# Antibody mutations against a RelE/ParE family toxin

A surface that mixes hydrophobic side chains with charges of both signs poses a chemical problem: a binder must cover the former without burying the latter unpaired. The target here, a type II toxin-antitoxin system RelE/ParE family toxin from Rhodobacterales, presented such a surface, mostly on helices.

Target sequence: MQVLAHPLLRRDIEGLAEHVHAVSGSADAARRRLREVHDLIEQVIENPSLGTSVGEALPGWRVRHGGRGRRITLVFRHDAEADEIHLALVSFGGEDWANRSPGRTTHFPDR

Starting antibody Fv: VH: QVQLLESGAELARPGASVKLSCKASGYIFPDDISQWVRQRPGQGLEWIGAIRFSNGHTRYSQKFKGKATLTADTSSSTASMQLSSLASEDSAVYYCARDNDKDDYWGQGTSVTVSS VL: DIQMTQSPSSLSASLGGKVTITCKANQDVLPFFAWYQHKPGKGPRLLIYYASFSESGISSRFSGSGSGRDYSFSISNLEPEDAATYYCLQHLGLSATFGGGTKLEIK

Co-folded model of the target and the binder:
């Protein structure tokens, strides 16, 4: 299975780490959250049927929550015909992932 | 500080199996991951696989599927790797590592020699 | 498994200088990228995790950067102890892959 990341996904992940470090004053806390993001991505790669549908406007797109307190959110889509998984966004805490999702469903790199 | 206690050097014949172990001294963290890496003579590092202590979930490099089998025993804080169907290309130094929430720890390496 | 191309395979540099090593993955690996130091007779040593974060106790002379498929690692103010082989590691998804390594000699 090929993993395709939205061009802005890395910024989401790094922004999450920067935010956690700024709020907690702890590099260790940021490292733990990054490990949780990595774990959530692995879970979805291994079983793309996890999570729930984002909604009718975005057919095939799913959302899964993870990490301590379920504060990390991953929005993704599995393209079974192409054997690809598309990772659209990562959000943390109270961020509005649902309103961000429509802007993240295009501009994936070709493989 | 966590230290990793590795099993000793192994001498084996082709076709045999060996089991390497790696025990952490100190606390057992529920989300520890144990990783295994090798270096053949004159070659670079090769990632073999990893196991999560909390649930026994494993990952393997494609090259080592069927060759390596990882297990973990939380009560003893010990990760183990069994290498099966040994061949001369399996002669290498094998490293274990432990990744916890704070740090990454590595063993000093265990030599496996496969001789015909 | 994701393939990694690390360059150069070896290099020689002077004390106090700076070196840069690169790795290219055959797909986007996000920030799930690390750099290791390996000396004969010792276990590998993690220097940089998640592309650009320094491991605890690691000198700020070591730095990492990059995104997507292209990653760089630099050592500034080279010291004799920096003579080692350096490896990148990608760890996106279900497996991990080391680069081929760069042997650094200090002259």

All structures and outcomes here were computed, and none was measured. Numbering runs sequentially along each chain rather than following an antibody scheme.

Initially, the heavy chain made largely polar contacts with target R31, R35, D39, E42 and E46, while the light chain covered hydrophobic target residues including V3, L9, I13, L34 and I41. Each design was built from and compared with the reference, the best design so far, beginning with this Fv.

## Design 1: heavy D99→E, light L92→F

Heavy D99→E with light L92→F ranked better and became the reference. In CDR-L3, leucine had touched target V3; the larger phenylalanine also reached target L87, plausibly burying more hydrophobic surface. Heavy E99, in CDR-H3, only grazed target R35, which lost its salt bridge to heavy D101. Neither mutation was tested alone.

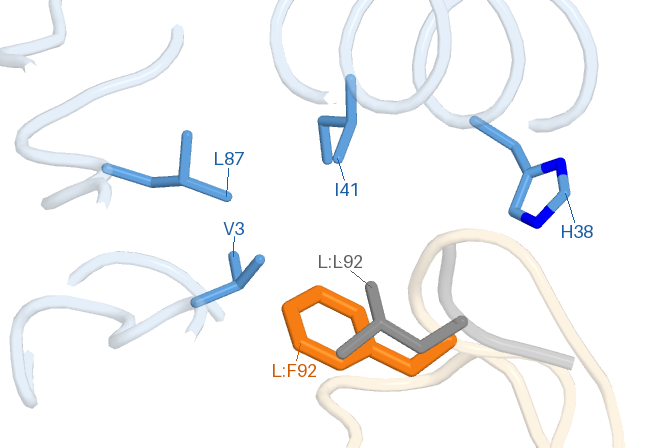
Light L92→F, with the old side chain gray, the new one orange, and target V3, H38, I41 and L87 blue. Throughout, dashed lines are the polar contacts of just the one model drawn; only those that persist from model to model count as bonds in the text.

## Design 2: heavy D31→E, light G93→R

Combining heavy D31→E and light G93→R gave a worse ranking. Heavy 31, in CDR-H1, kept its backbone hydrogen bond to target R35. In CDR-L3, where glycine had made little contact, arginine bonded to the target M1 backbone and touched V3. These gains did not explain the decline.

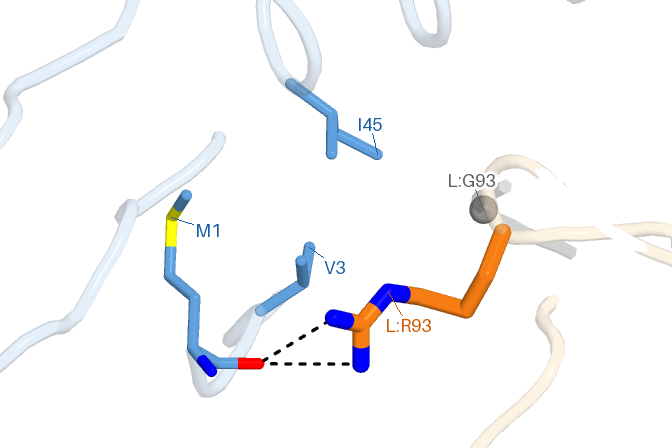
Light G93→R beside target M1, V3 and I45.

## Design 3: light L30→I, light G93→Y

The light L30→I and G93→Y pair ranked worse. In CDR-L1, isoleucine kept target A5 and L9 but lost R10 and I13, and neighboring light P31 and F32 also lost packing. Light Y93 gained target V3. Branching nearer the backbone, or bulk replacing glycine, may have disturbed the fit.

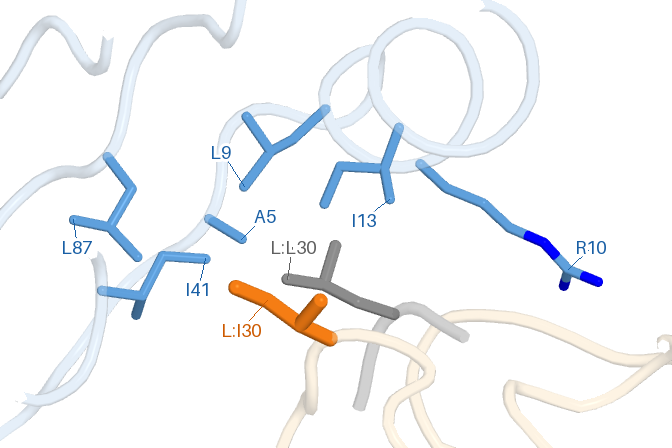
Light L30→I near target A5, L9, R10 and I13.

## Design 4: heavy H57→N, light L94→G

With heavy H57→N and light L94→G, the ranking hardly moved. In CDR-H2, asparagine hydrogen-bonded to target E46, which histidine had only brushed. In CDR-L3, glycine exchanged packing against target E42, I45 and E46 for a backbone hydrogen bond to E42. Gains and losses may have cancelled, and design 1 remained the reference.

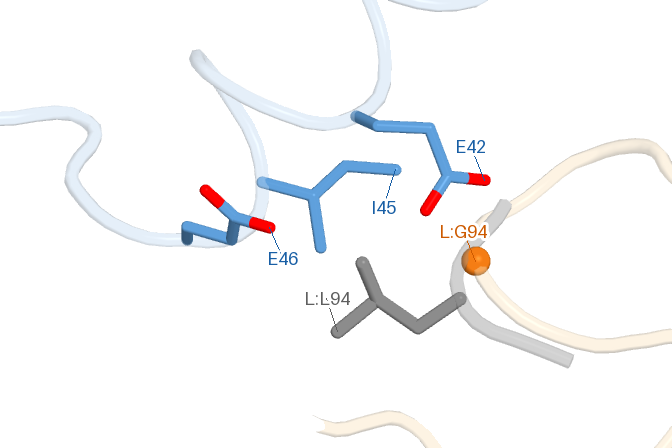
Light L94→G beside target E42, I45 and E46.

## Design 5: heavy D103→G, light Y49→Q

Heavy D103→G plus light Y49→Q ranked better, and both were carried forward in the new reference. The CDR-H3 aspartate had grazed target R31 and the framework tyrosine had rested against it; neither replacement made steady contact.

The binder shifted, and heavy R52 left the like-charged target R35 to form salt bridges with target E42 and E46. Trimming side chains may thus have allowed better charge pairing elsewhere, though the two contributions could not be separated.

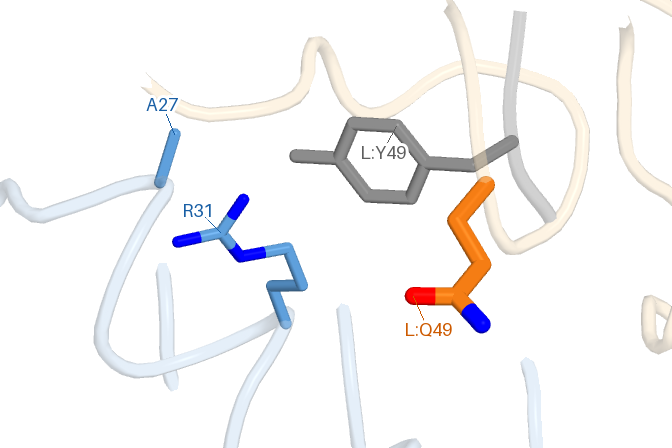
Light Y49→Q near target A27 and R31.

## Design 6: light S54→L, light H91→N

Light S54→L and H91→N ranked about level with the reference. Light 54, in CDR-L2, lost its backbone hydrogen bond to target R31. In CDR-L3, asparagine preserved the packing and backbone bond to target H38, suggesting that histidine's additional hydrogen bond was dispensable.

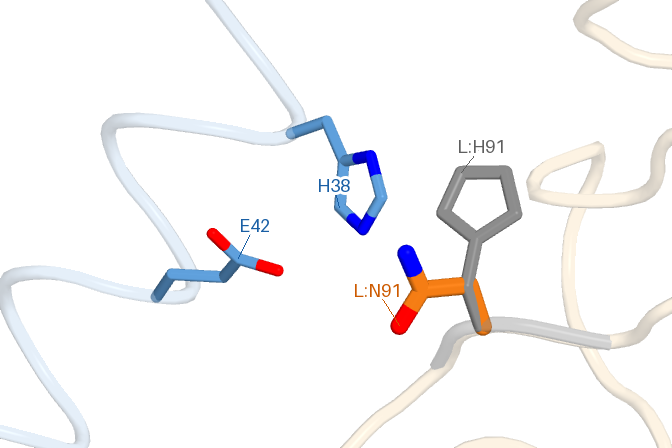
Light H91→N beside target H38 and E42.

## Design 7: heavy R59→H, light G93→M

A worse ranking followed heavy R59→H and light G93→M. The CDR-H2 arginine had formed salt bridges with target E42 and E46; the shorter, mostly neutral histidine only packed against and hydrogen-bonded to E46. Light M93 reached target V3. Lost charge pairing was a plausible cause, as was replacing the glycine.

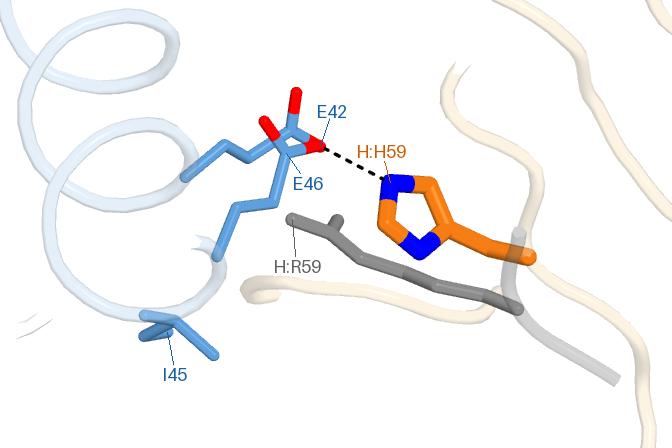
Heavy R59→H with target E42, I45 and E46.

## Design 8: heavy H57→R, light L94→F

Heavy H57→R with light L94→F made little difference to the ranking. Arginine kept contact with target E46, bonded to its backbone and reached N47, but heavy R59 lost its own bridge to E46. Phenylalanine retained target M1 and traded V3 for I45. Contacts seemed redistributed more than improved.

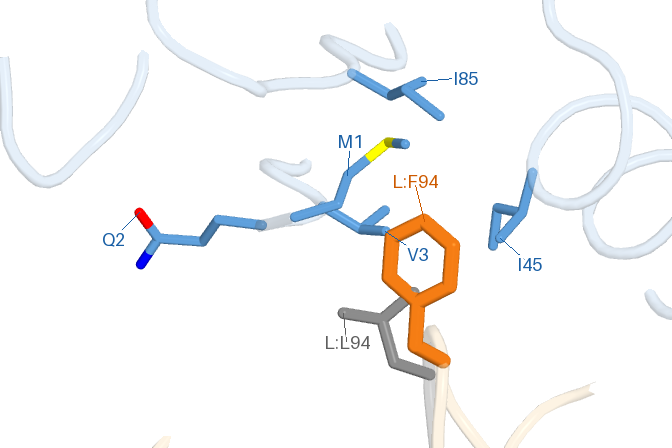
Light L94→F near target M1, V3 and I45.

## Design 9: light P31→I, light F53→Y

After light P31→I and F53→Y, the design ranked about the same. In CDR-L1, isoleucine added target E14 and L34 to proline's contact with I13. In CDR-L2, tyrosine covered target A27, A30, R31 and L34 just as phenylalanine had. The extra packing brought no evident advantage.

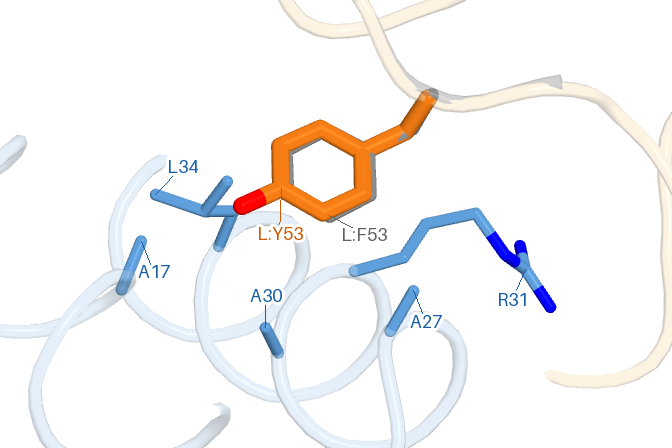
Light F53→Y with target A27, A30, R31 and L34.

## Design 10: heavy E99→Y, light L94→Q

Heavy E99→Y and light L94→Q left the ranking essentially unchanged. Tyrosine gave up the salt bridge that glutamate made with target R35 in the reference, and glutamine loosened leucine's packing against target M1 and V3. Neither contact appeared essential.

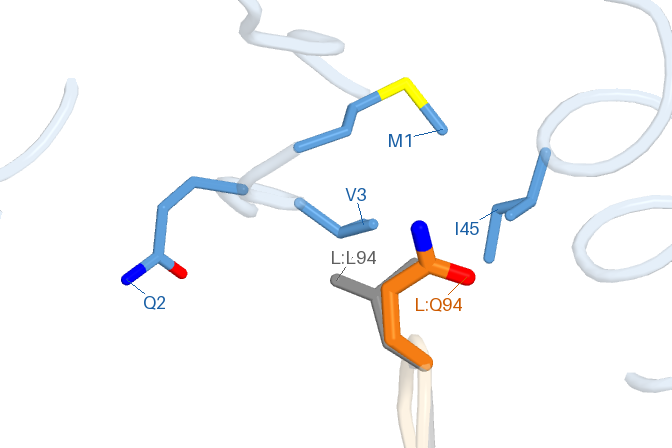
Light L94→Q near target M1, Q2, V3 and I45.

## Design 11: light F32→M, light F92→L

Light F32→M, together with the reversion light F92→L, ranked worse. In CDR-L1, methionine kept target H38 but lost I13 and I41, while light L92 no longer held target V3 or L87. Broad, rigid rings probably covered this hydrophobic patch better, although either mutation could have dominated.

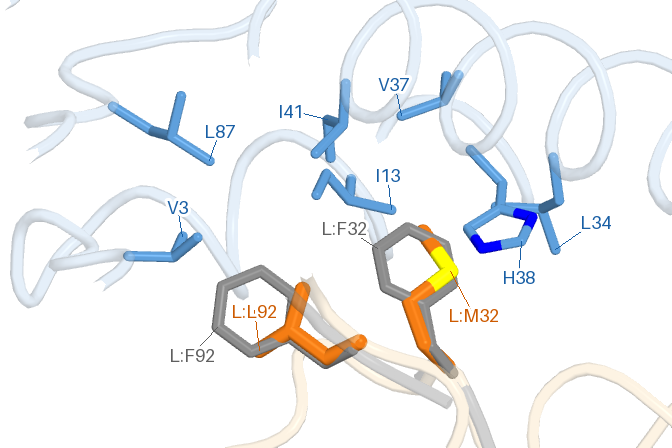
Light F32→M and F92→L with target V3, I13, H38, I41 and L87.

## Design 12: heavy R59→I, light D28→N

The design carrying heavy R59→I and light D28→N ranked far worse. Isoleucine lost arginine's salt bridges to target E42 and E46, and asparagine, in CDR-L1, lost aspartate's bridge to target R10. Heavy R52 also left target E46 and again approached R35. Removing complementary charges from both chains likely accounted for the large drop.

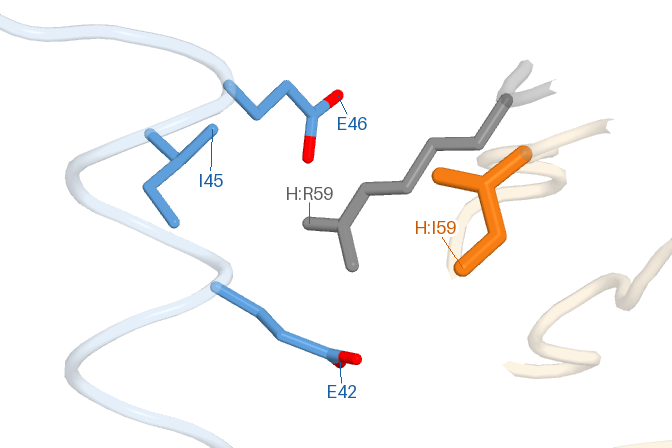
Heavy R59→I beside target E42, I45 and E46.

## Design 13: light F33→L, light S54→R

Light F33→L plus S54→R ranked on a par with the reference. Light 33, in CDR-L1, had no stable target contact before or after. Light 54 again lost its backbone bond to target R31, apparently at little cost.

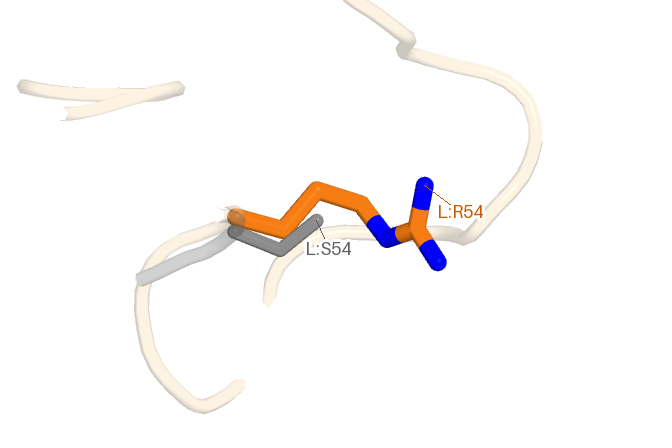
Light S54→R, with no target residue close enough to be drawn.

## Design 14: heavy R52→Y, heavy H57→K

Introducing heavy R52→Y and H57→K made the ranking worse. Tyrosine replaced arginine's salt bridges to target E42 and E46 with a hydrogen bond to E42. Lysine added a bridge to target E46, but heavy N55 and R59 lost contacts. The placement of positive charge within CDR-H2 seemed to matter.

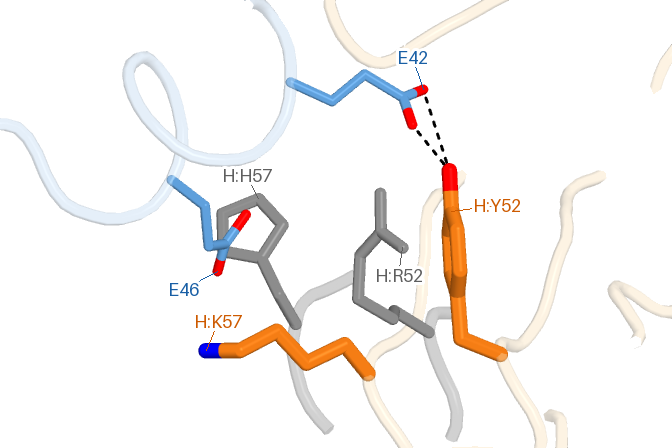
Heavy R52→Y and H57→K with target E42 and E46.

## Design 15: light P31→V, light H91→N

Light P31→V with H91→N ranked much like the reference. Valine touched target E14 instead of I13, and asparagine again kept the packing and backbone bond to target H38 while losing histidine's other hydrogen bond. Both positions appeared tolerant.

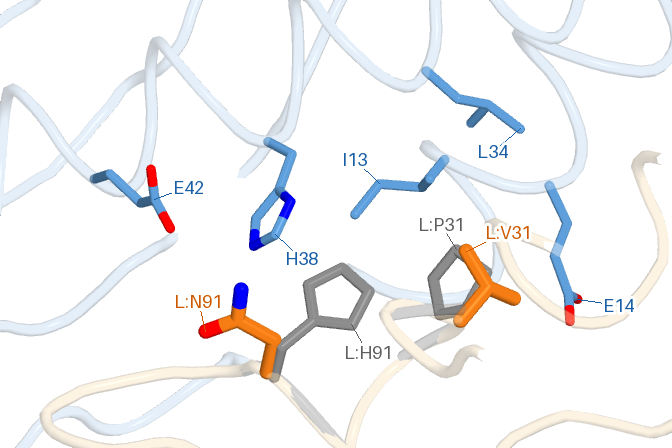
Light P31→V and H91→N near target I13, E14 and H38.

## Design 16: heavy D101→E, light D28→H

Together, heavy D101→E and light D28→H ranked worse. Either acid in CDR-H3 only skimmed target R35. Histidine lost the salt bridge to target R10, a plausible cause, though light F32, light H91 and heavy R59 also lost contacts.

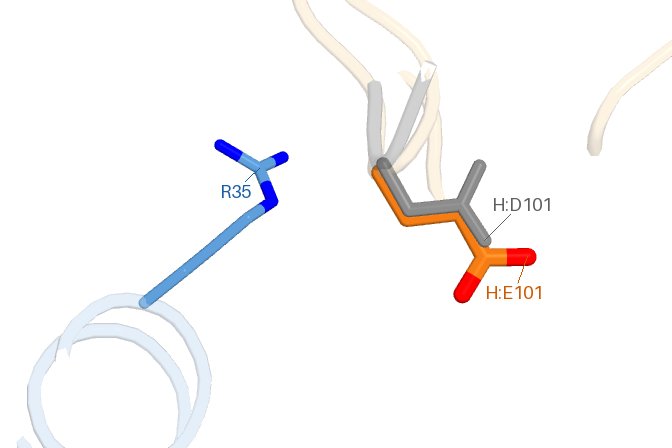
Heavy D101→E beside target R35.

## Design 17: heavy H57→D, light F32→V

Heavy H57→D and light F32→V ranked far worse. The complex could not be modelled reliably, so the new contacts were unknown. Histidine had lain against target E46, which aspartate might repel, and valine was perhaps too small to span target I13, H38 and I41 as phenylalanine had.

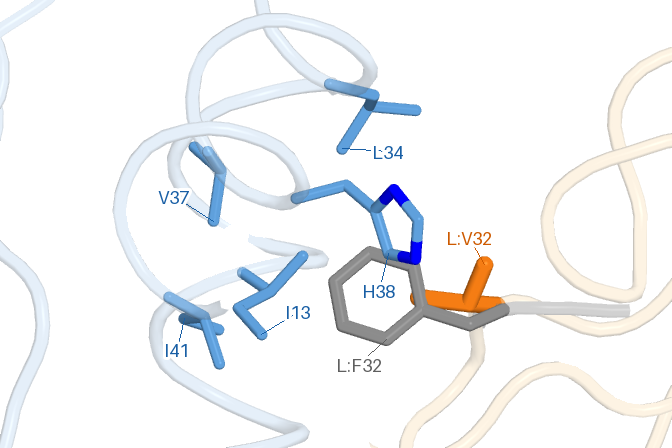
Light F32→V with target I13, L34, V37, H38 and I41.

## The resulting antibody

Design 5 was the overall best, carrying heavy D99→E and D103→G with light Y49→Q and L92→F. It ranked far better than the starting Fv, and its interface was predicted with confidence.

Final sequences: VH: QVQLLESGAELARPGASVKLSCKASGYIFPDDISQWVRQRPGQGLEWIGAIRFSNGHTRYSQKFKGKATLTADTSSSTASMQLSSLASEDSAVYYCARENDKGDYWGQGTSVTVSS VL: DIQMTQSPSSLSASLGGKVTITCKANQDVLPFFAWYQHKPGKGPRLLIQYASFSESGISSRFSGSGSGRDYSFSISNLEPEDAATYYCLQHFGLSATFGGGTKLEIK

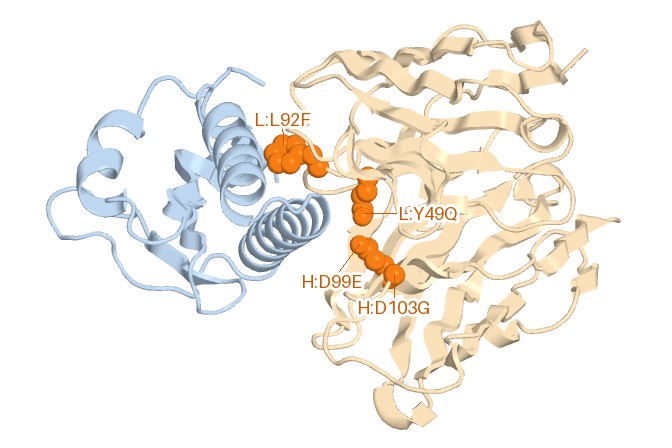
The whole complex, with the target pale blue, the binder pale orange and the mutated side chains as orange spheres.

## What this target wanted from a binder

Because mutations came in pairs, preferences at single positions remained inferences. The predictions favored arginines at heavy 52 and 59, facing target E42 and E46, and an acidic side chain at light 28, facing target R10. They also favored aromatic rings at light 32, over target I13, H38 and I41, and at light 92, over target V3 and L87. Light Y50 and F53 covered the helix around target L34, though neither ring was ever removed. Smaller residues at heavy 103 and light 49 were favored as a pair.

Light 31, 33, 54, 91 and 94 tolerated the replacements tried, without gain. The predictions argued against removing the key charges, shrinking light F32 and F92, placing an acid beside target E46, or putting a bulky side chain in place of light G93.